A lone tryptophan stands out in the mostly helical binding site of the target, a chemotaxis phosphatase CheX-like domain-containing protein from Paenibacillaceae.

Target sequence: MFDATRTNVNLMEAYMLNEFEVITKVGENVLKGYLGLNAQPLRQQEQQESYIGKDIGVIIQLVGQMDGQVICTMNLDTVKSLIGRMMGGLEIGQLDDMCWSALQEFGNWIVSGIAIELSELGIDVNITHPIIQEGFTIIHSRSKFMAVPISTEIGTVEIYISLEKNNQVAV

The starting design is a helical minibinder of 79 residues: MEEVYRELRALYDEYKDRYGPDELLREFMRRVRFILKSEEEAREFRRELARRFGVEASEEAFEEALEEYREFRERIRRR

Predicted complex (target, then binder):
């Protein structure tokens, strides 16, 4: 058995990547810096093998030196409050195309921030166009998710990240 | 706003060889339409794109982007 002698074991440790710190930095920057919300990241929960979505989710893939996905999920009332704040303090009743566009842009702000943090650590990734999850959704992943709830006065925004560790065995 | 420009830098580096300044202005204006609060801020944003990235869109492209922004703000106001 030579598995323990292979060197391609943990790119996250080699790049000093801390998923919790990346998520909290980006989440606070967007929620507080862009939207003026009081954002308090809660202690991370244990890593999960599945994403279990709230009412609404924004799903974006990462592709490059690491592959993975970023998902922002919220209950419906929180989504409406978030979108209302993005539109200048409106009360949102029905979610229409403009509301979905706002939510996708929120997802873009989060994932772009994450990609920038990864790039500063020497990890280059591309991001995909956001996909909206509406309704109950479970996503199973081979790589575990780190899930970080961020508490705000409009509700909790939960950010999931799953990055595929490079487990290639050099032959 | 500095975080926004940092994100736009990453997009600029990806797209600069594929798109001209008019197309970049339109795309970047759409990306920040929920952040910009007024037409005055949109005009400042245009100046910042020129200063930071050298994105010098035509007056016609900016007038079109600004009209899209006005229509967007009007849709929000009518809600």
């Amino acid at each position: 058995m030579f598995d323990a002698t292979r060197t391609n074991v943990n790119l996250m440790e080699a790049y000093m990547l801390n998923e919790f710190e990346v998520i909290t930095k980006v989440g606070e920057n967007v929620l507080k810096g862009y939207l003026g919300l009081n954002a308090q990241p809660l202690r991370q929960q244990e890593q999960q093998e599945s994403y279990i979505g709230k009412d609404i989710g924004v799903i974006i893939q990462l592709v490059g030196q690491m592959d993975g996905q970023v998902i922002c999920t919220m209950n419906l009332d929180t989504v409406k409050s978030l979108i209302g704040r993005m539109m200048g303090g409106l009360e949102i009743g029905q979610l229409d195309d403009m509301c979905w566009s706002a939510l996708q842009e929120f997802g873009n702000w989060i994932v772009s921030g994450i990609a920038i943090e990864l790039s500063e650590l020497g990890i280059d990734v591309n991001i995909t166009h956001p996909i909206i999850q509406e309704g109950f959704t479970i996503i199973h992943s081979r790589s575990k998710f780190m899930a970080v709830p961020i508490s705000t006065e409009i509700g909790t925004v939960e950010i999931y990240i799953s990055l595929e560790k490079n487990n290639q065995v050099a032959v | 706003m500095e975080e926004v420009y940092r994100e736009l830098r990453a997009l600029y580096d990806e797209y600069k060889d594929r798109y001209g300044p008019d197309e970049l202005l339109r795309e970047f204006m759409r990306r920040v339409r929920f952040i910009l609060k007024s037409e005055e801020e949109a005009r400042e944003f245009r100046r910042e794109l020129a200063r930071r990235f050298g994105v010098e869109a035509s007056e016609e492209a900016f007038e079109e982007a600004l009209e899209e922004y006005r229509e967007f703000r009007e849709r929000i106001r009518r809600r």

All structures and binding effects here are computed estimates that only experiments could confirm. Each step makes its substitutions in the binder, starting from the running best.

## Step 1: F34G and F72W

What happens when F34G in helix 2 is paired with F72W in helix 4?

Computed binding goes down, and neither is kept. Binder F34 rests against target M86, M87, A102, E105 and W109, while F72 meets target M98. The variant cannot be placed reliably. Losing the ring at 34 probably leaves a largely hydrophobic patch uncovered, though either substitution could be responsible.

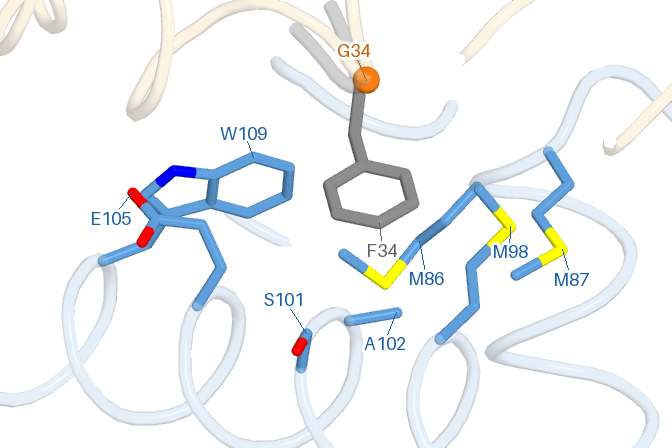
F34G, laid onto the earlier pose near target M86, M87 and W109, with the old side chain gray, the new orange and target residues blue. Dashes in these pictures mark polar contacts in a single prediction; a bond that most other predictions lack is treated as absent in the text.

## Step 2: E7W

How does E7W in helix 1 fare?

It is predicted to bind about as well, so E7 stays. The glutamate hydrogen-bonds to target Y34 and contacts I116, whereas tryptophan lies against target W109, S112 and I116. Added packing may offset the lost bond.

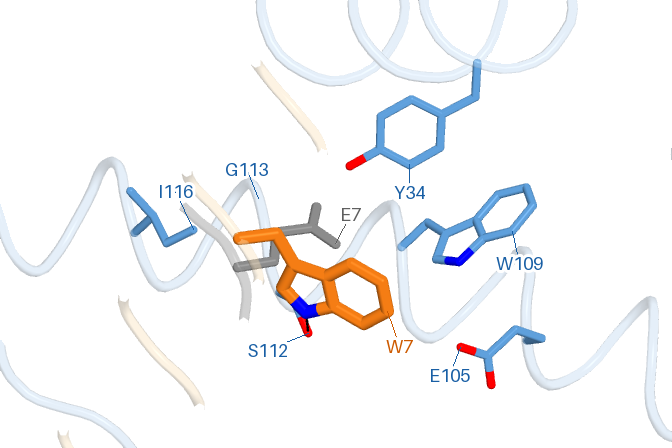
E7W beside target Y34, W109, S112 and I116.

## Step 3: E3K and A10D

What do the charge changes E3K and A10D do in helix 1?

The pair is predicted to be harmless, but is not adopted. Beforehand, binder E3 contacts target Y34 and A10 grazes target I116. The variant's placement is uncertain, so contacts cannot explain this tolerance.

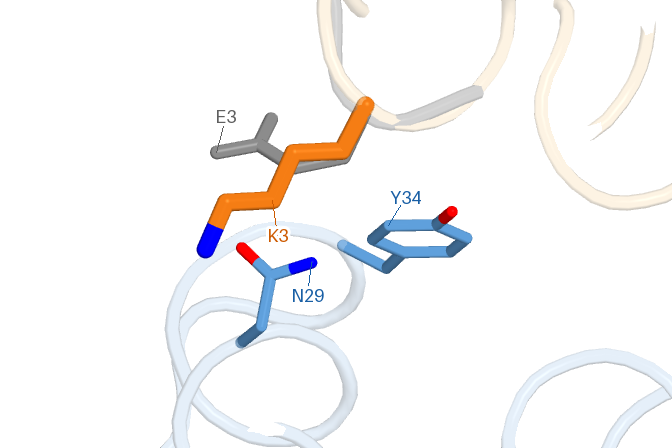
E3K, laid onto the earlier pose, with target N29 and Y34.

## Step 4: R6N

Does R6N in helix 1 make a difference?

Computed binding holds about level, and R6 remains. The arginine has no lasting target contact at this stage, so there may be little to lose. Where the asparagine would sit is unresolved.

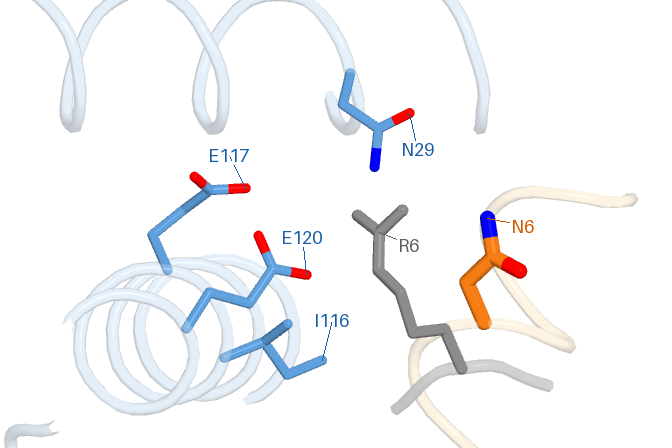
R6N with target N29, I116, E117 and E120.

## Step 5: I76Y

What follows from I76Y in helix 4?

The variant is predicted to bind more weakly and is dropped. Binder I76 nestles among target M87, L90 and M98. Tyrosine may be too bulky or polar for these greasy neighbours, though no dependable structure shows this.

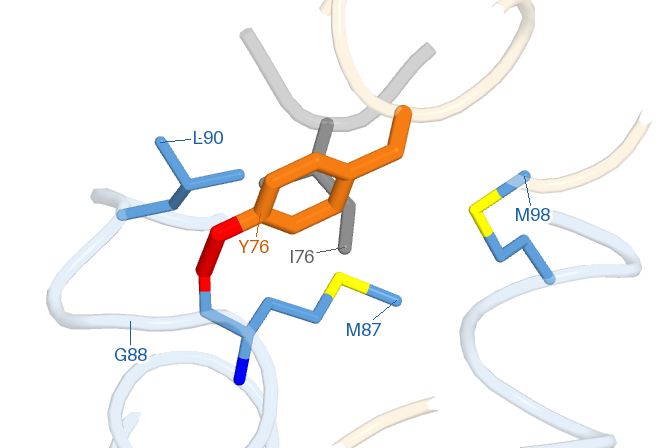
I76Y near target M87, L90 and M98.

## Step 6: R31V

How does helix 2 take R31V?

This substitution is predicted to be harmful, so R31 stays. The arginine hydrogen-bonds to target S112. The variant has no trustworthy placement, but a short, nonpolar side chain could not supply that bond.

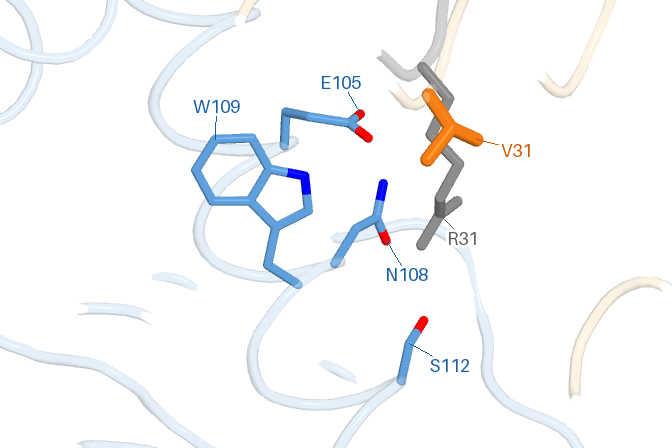
R31V with target E105, N108, W109 and S112.

## Step 7: F72Y

What does an added hydroxyl, F72Y, do in helix 4?

By the model, the design is less likely to bind, and it is set aside. Binder F72 leans on target M98, where a hydroxyl might be costly to bury. This is tentative, since the new complex is poorly defined.

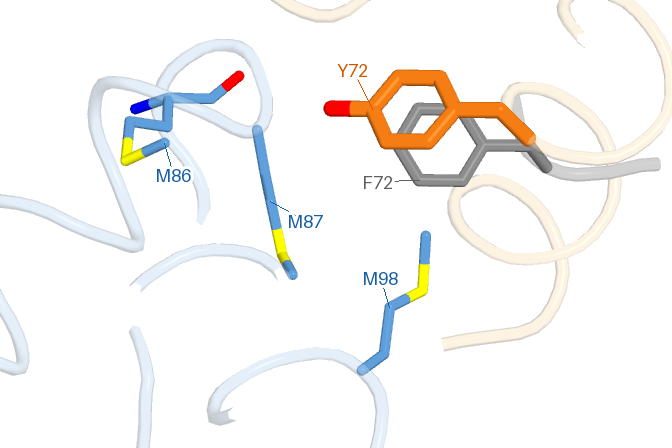
F72Y beside target M86, M87 and M98.

## Step 8: R31K

How does R31K compare with the running best?

It is predicted to bind about equally, and arginine is retained. Lysine gives up the hydrogen bond to target S112 and only brushes that residue, E105, N108 and W109. Compared with valine, this suggests that a long, positive side chain near target E105 matters more than the particular bond.

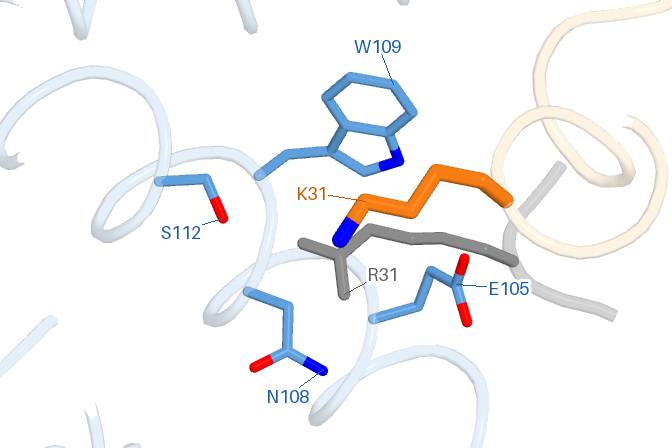
R31K among target E105, N108, W109 and S112.

## Step 9: V32F

What comes of V32F in helix 2?

The design is predicted to bind more tightly and becomes the running best. Valine makes no consistent target contact, but phenylalanine reaches target Y34, and binder F34 gains contact with target S101. The larger ring plausibly fills unused space beside the tyrosine.

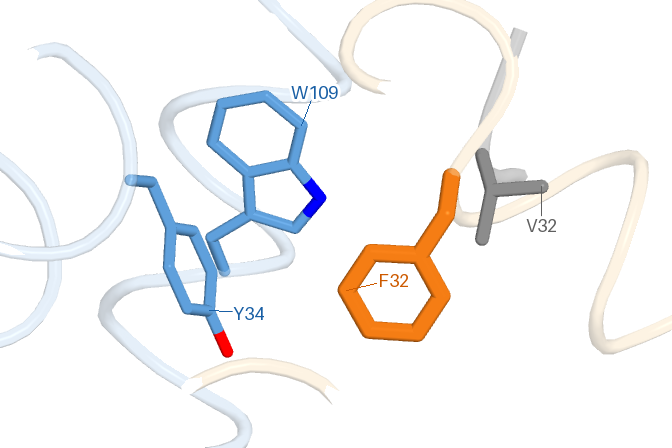
V32F with target Y34 and W109.

## Step 10: E7D

What is the effect of shortening an acid with E7D?

Computed binding goes up, and E7D is carried forward. Aspartate keeps the hydrogen bond to target Y34 and the contact with I116, and adds a bond to target N29. The shorter chain may position its carboxylate better, apparently outweighing binder R31's lost bond to the target N108 backbone and binder R79's lost contact with target M87.

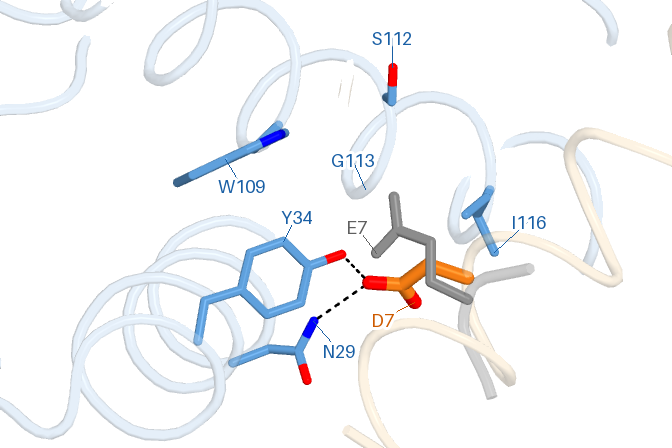
E7D near target N29, Y34 and I116.

## Step 11: E14L and A57P

How do E14L in helix 1 and A57P in a loop fare together?

They are predicted to be helpful, and both join the running best. Binder position 14 trades faint contact with target V125 and N126 for faint contact with I116 and S119, while binder R6 gains a hydrogen bond to target N29. Position 57 has no regular target partner either way. Leucine may suit its neighbours, or proline may stiffen the loop, but their contributions cannot be separated.

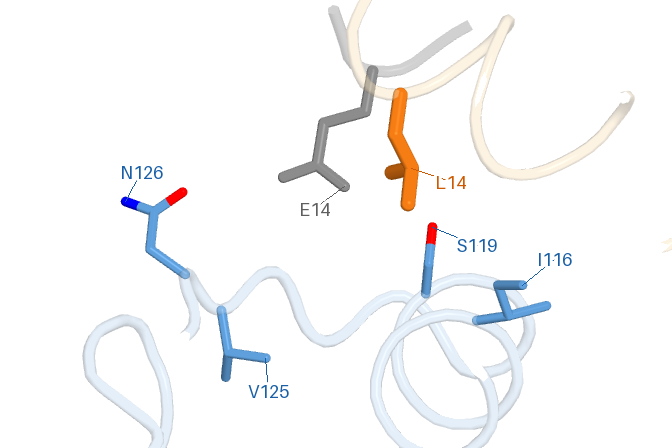
E14L with target I116, S119, V125 and N126.

## Step 12: D7V

What happens with D7V in helix 1?

The variant is predicted to bind far worse and is discarded. Aspartate hydrogen-bonds to target N29 and Y34, whereas valine merely skims Y34 and I116. Binder R6 also loses its bond to N29. Valine seems to offer neither polar bonding nor tryptophan's compensating bulk.

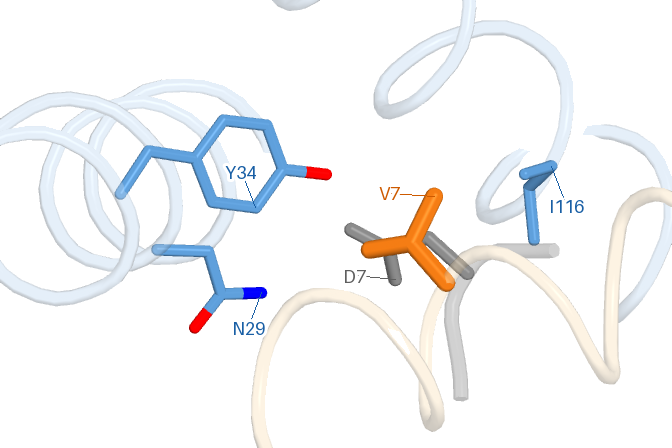
D7V beside target N29, Y34 and I116.

## Step 13: R46Y

What does R46Y in helix 3 do?

Computed binding goes up sharply, giving a new running best. Neither residue engages the target steadily, so direct contacts do not explain the gain. Elsewhere, binder L11 meets target S112, L14 settles against target S119, and R33 forms a salt bridge with target E105. Binder F34, I35 and R79 lose contact with target W109, Y34 and L90, respectively. The helices may be seated differently.

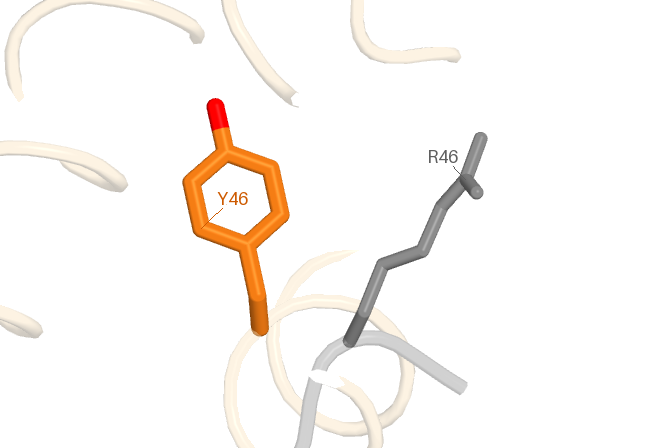
R46Y, with no target residue close enough to draw.

## Step 14: R31F

How does an aromatic ring fare in R31F?

It is predicted to bind worse, so R31 remains. Phenylalanine keeps the backbone hydrogen bond to target W109 and meets N108, but loses arginine's bond to target S112 and contact with E105. Binder R33's salt bridge also disappears. This again suggests a preference for a long, positive side chain.

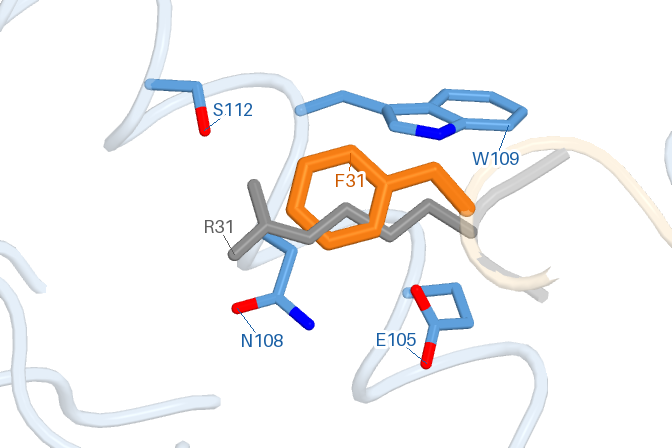
R31F with target E105, N108, W109 and S112.

## Step 15: D7V and F32V

What results from combining D7V with F32V?

The model finds this variant far less likely to bind, and neither substitution is kept. Position 7 loses its bonds to target N29 and Y34, and position 32 its packing against target Y34 and W109. Binder E3 gains a bond to N29, but binder L14, R33 and I76 lose contacts. Earlier steps suggest both substitutions contribute.

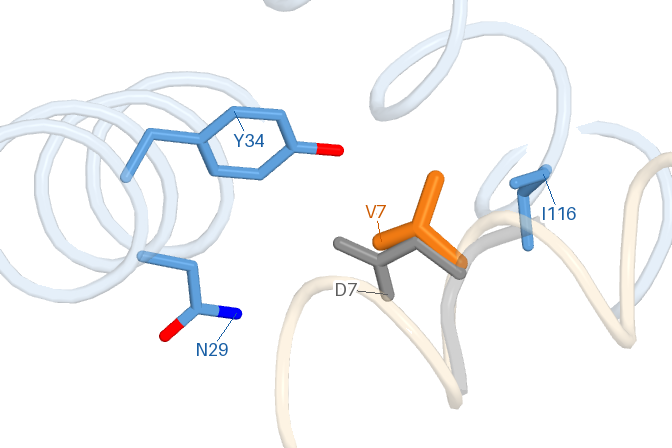
D7V near target N29, Y34 and I116.

## Step 16: R33E

What does the charge reversal R33E do in helix 2?

It is predicted to be harmful, and R33 stays. The arginine's salt bridge to target E105 vanishes, and glutamate, probably repelled by that acid, finds no stable partner. Binder R30 pairs with E105 instead, apparently without making up the loss.

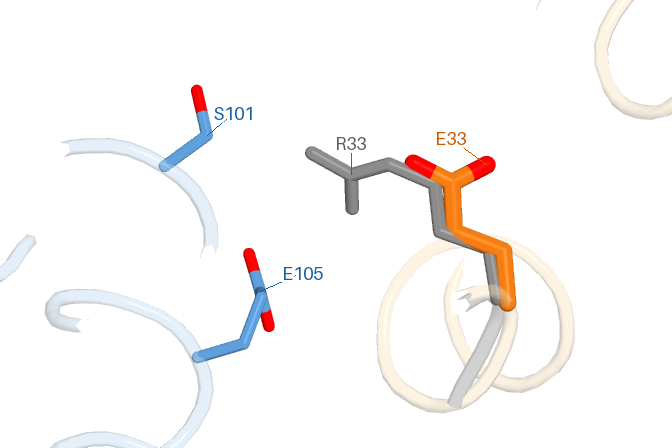
R33E with target S101 and E105.

## Step 17: E3K and D7V

How does E3K perform alongside D7V?

The pair is predicted to bind far more weakly and is rejected. Lysine loosens position 3's contact with target Y34, while valine rests on target I116 without aspartate's hydrogen bonds. Binder R33 swaps its salt bridge for a bond to target S101, and L14 leaves target S119. Given step 12, D7V is the likelier cause.

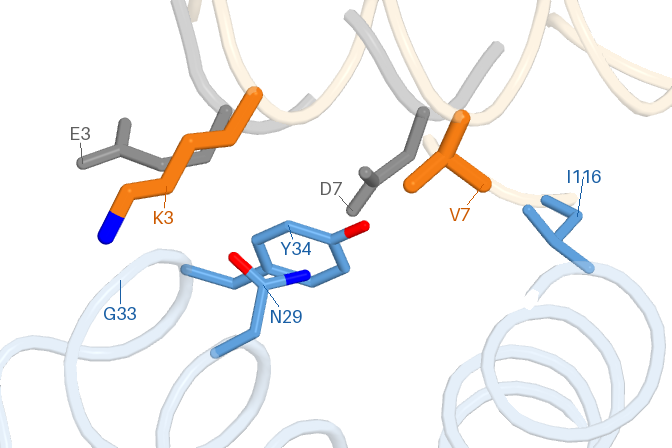
D7V and E3K with target N29, G33, Y34 and I116.

## Step 18: F32H and R75W

What follows from F32H in helix 2 with R75W in helix 4?

Computed binding goes down, and the running best stands. Histidine keeps contact with target W109 but loses Y34, while tryptophan keeps target M98 and adds D97. Binder D7 gains packing against Y34, and R33 a bond to target S101. Losing phenylalanine's reach to Y34 may be the cost, but neither substitution is tested alone.

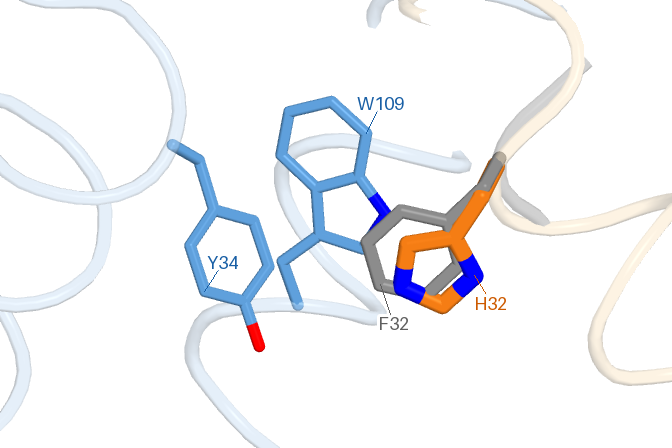
F32H beside target Y34 and W109.

## The overall best

The design from step 13 carries E7D, E14L, V32F, R46Y and A57P. It is predicted to bind far more tightly than the start, with a confidently modelled interface.

Final sequence: MEEVYRDLRALYDLYKDRYGPDELLREFMRRFRFILKSEEEAREFYRELARRFGVEPSEEAFEEALEEYREFRERIRRR

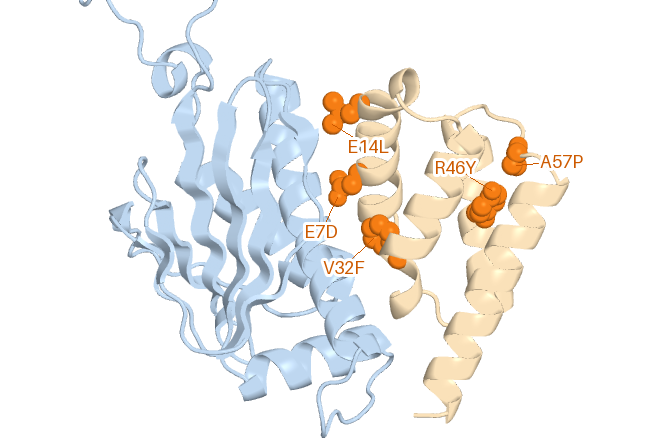
The final complex, with the target pale blue, the binder pale orange and side chains that differ from the start as orange spheres.

## What this target wants

Around target Y34, the predictions favor aspartate at binder position 7, hydrogen-bonding to target N29 and Y34, and phenylalanine at 32, touching target Y34 and W109. Near target E105 they favor positive side chains: arginine or lysine at binder position 31, and a salt-bridging arginine at 33.

The target's methionine-rich patch appears to want hydrophobic partners, with binder F34 against target M86, M87 and M98, and binder F72 and I76 against M98. Binder A10, L11 and L14 add nonpolar cover from target S112 to S119. The predictions also favor tyrosine at binder position 46, seemingly indirectly, while L14 and P57 are supported only as a pair.

The models argue most strongly against valine at binder position 7, and also against valine or phenylalanine at 31, valine at 32, glutamate at 33 and tyrosine at 72 or 76.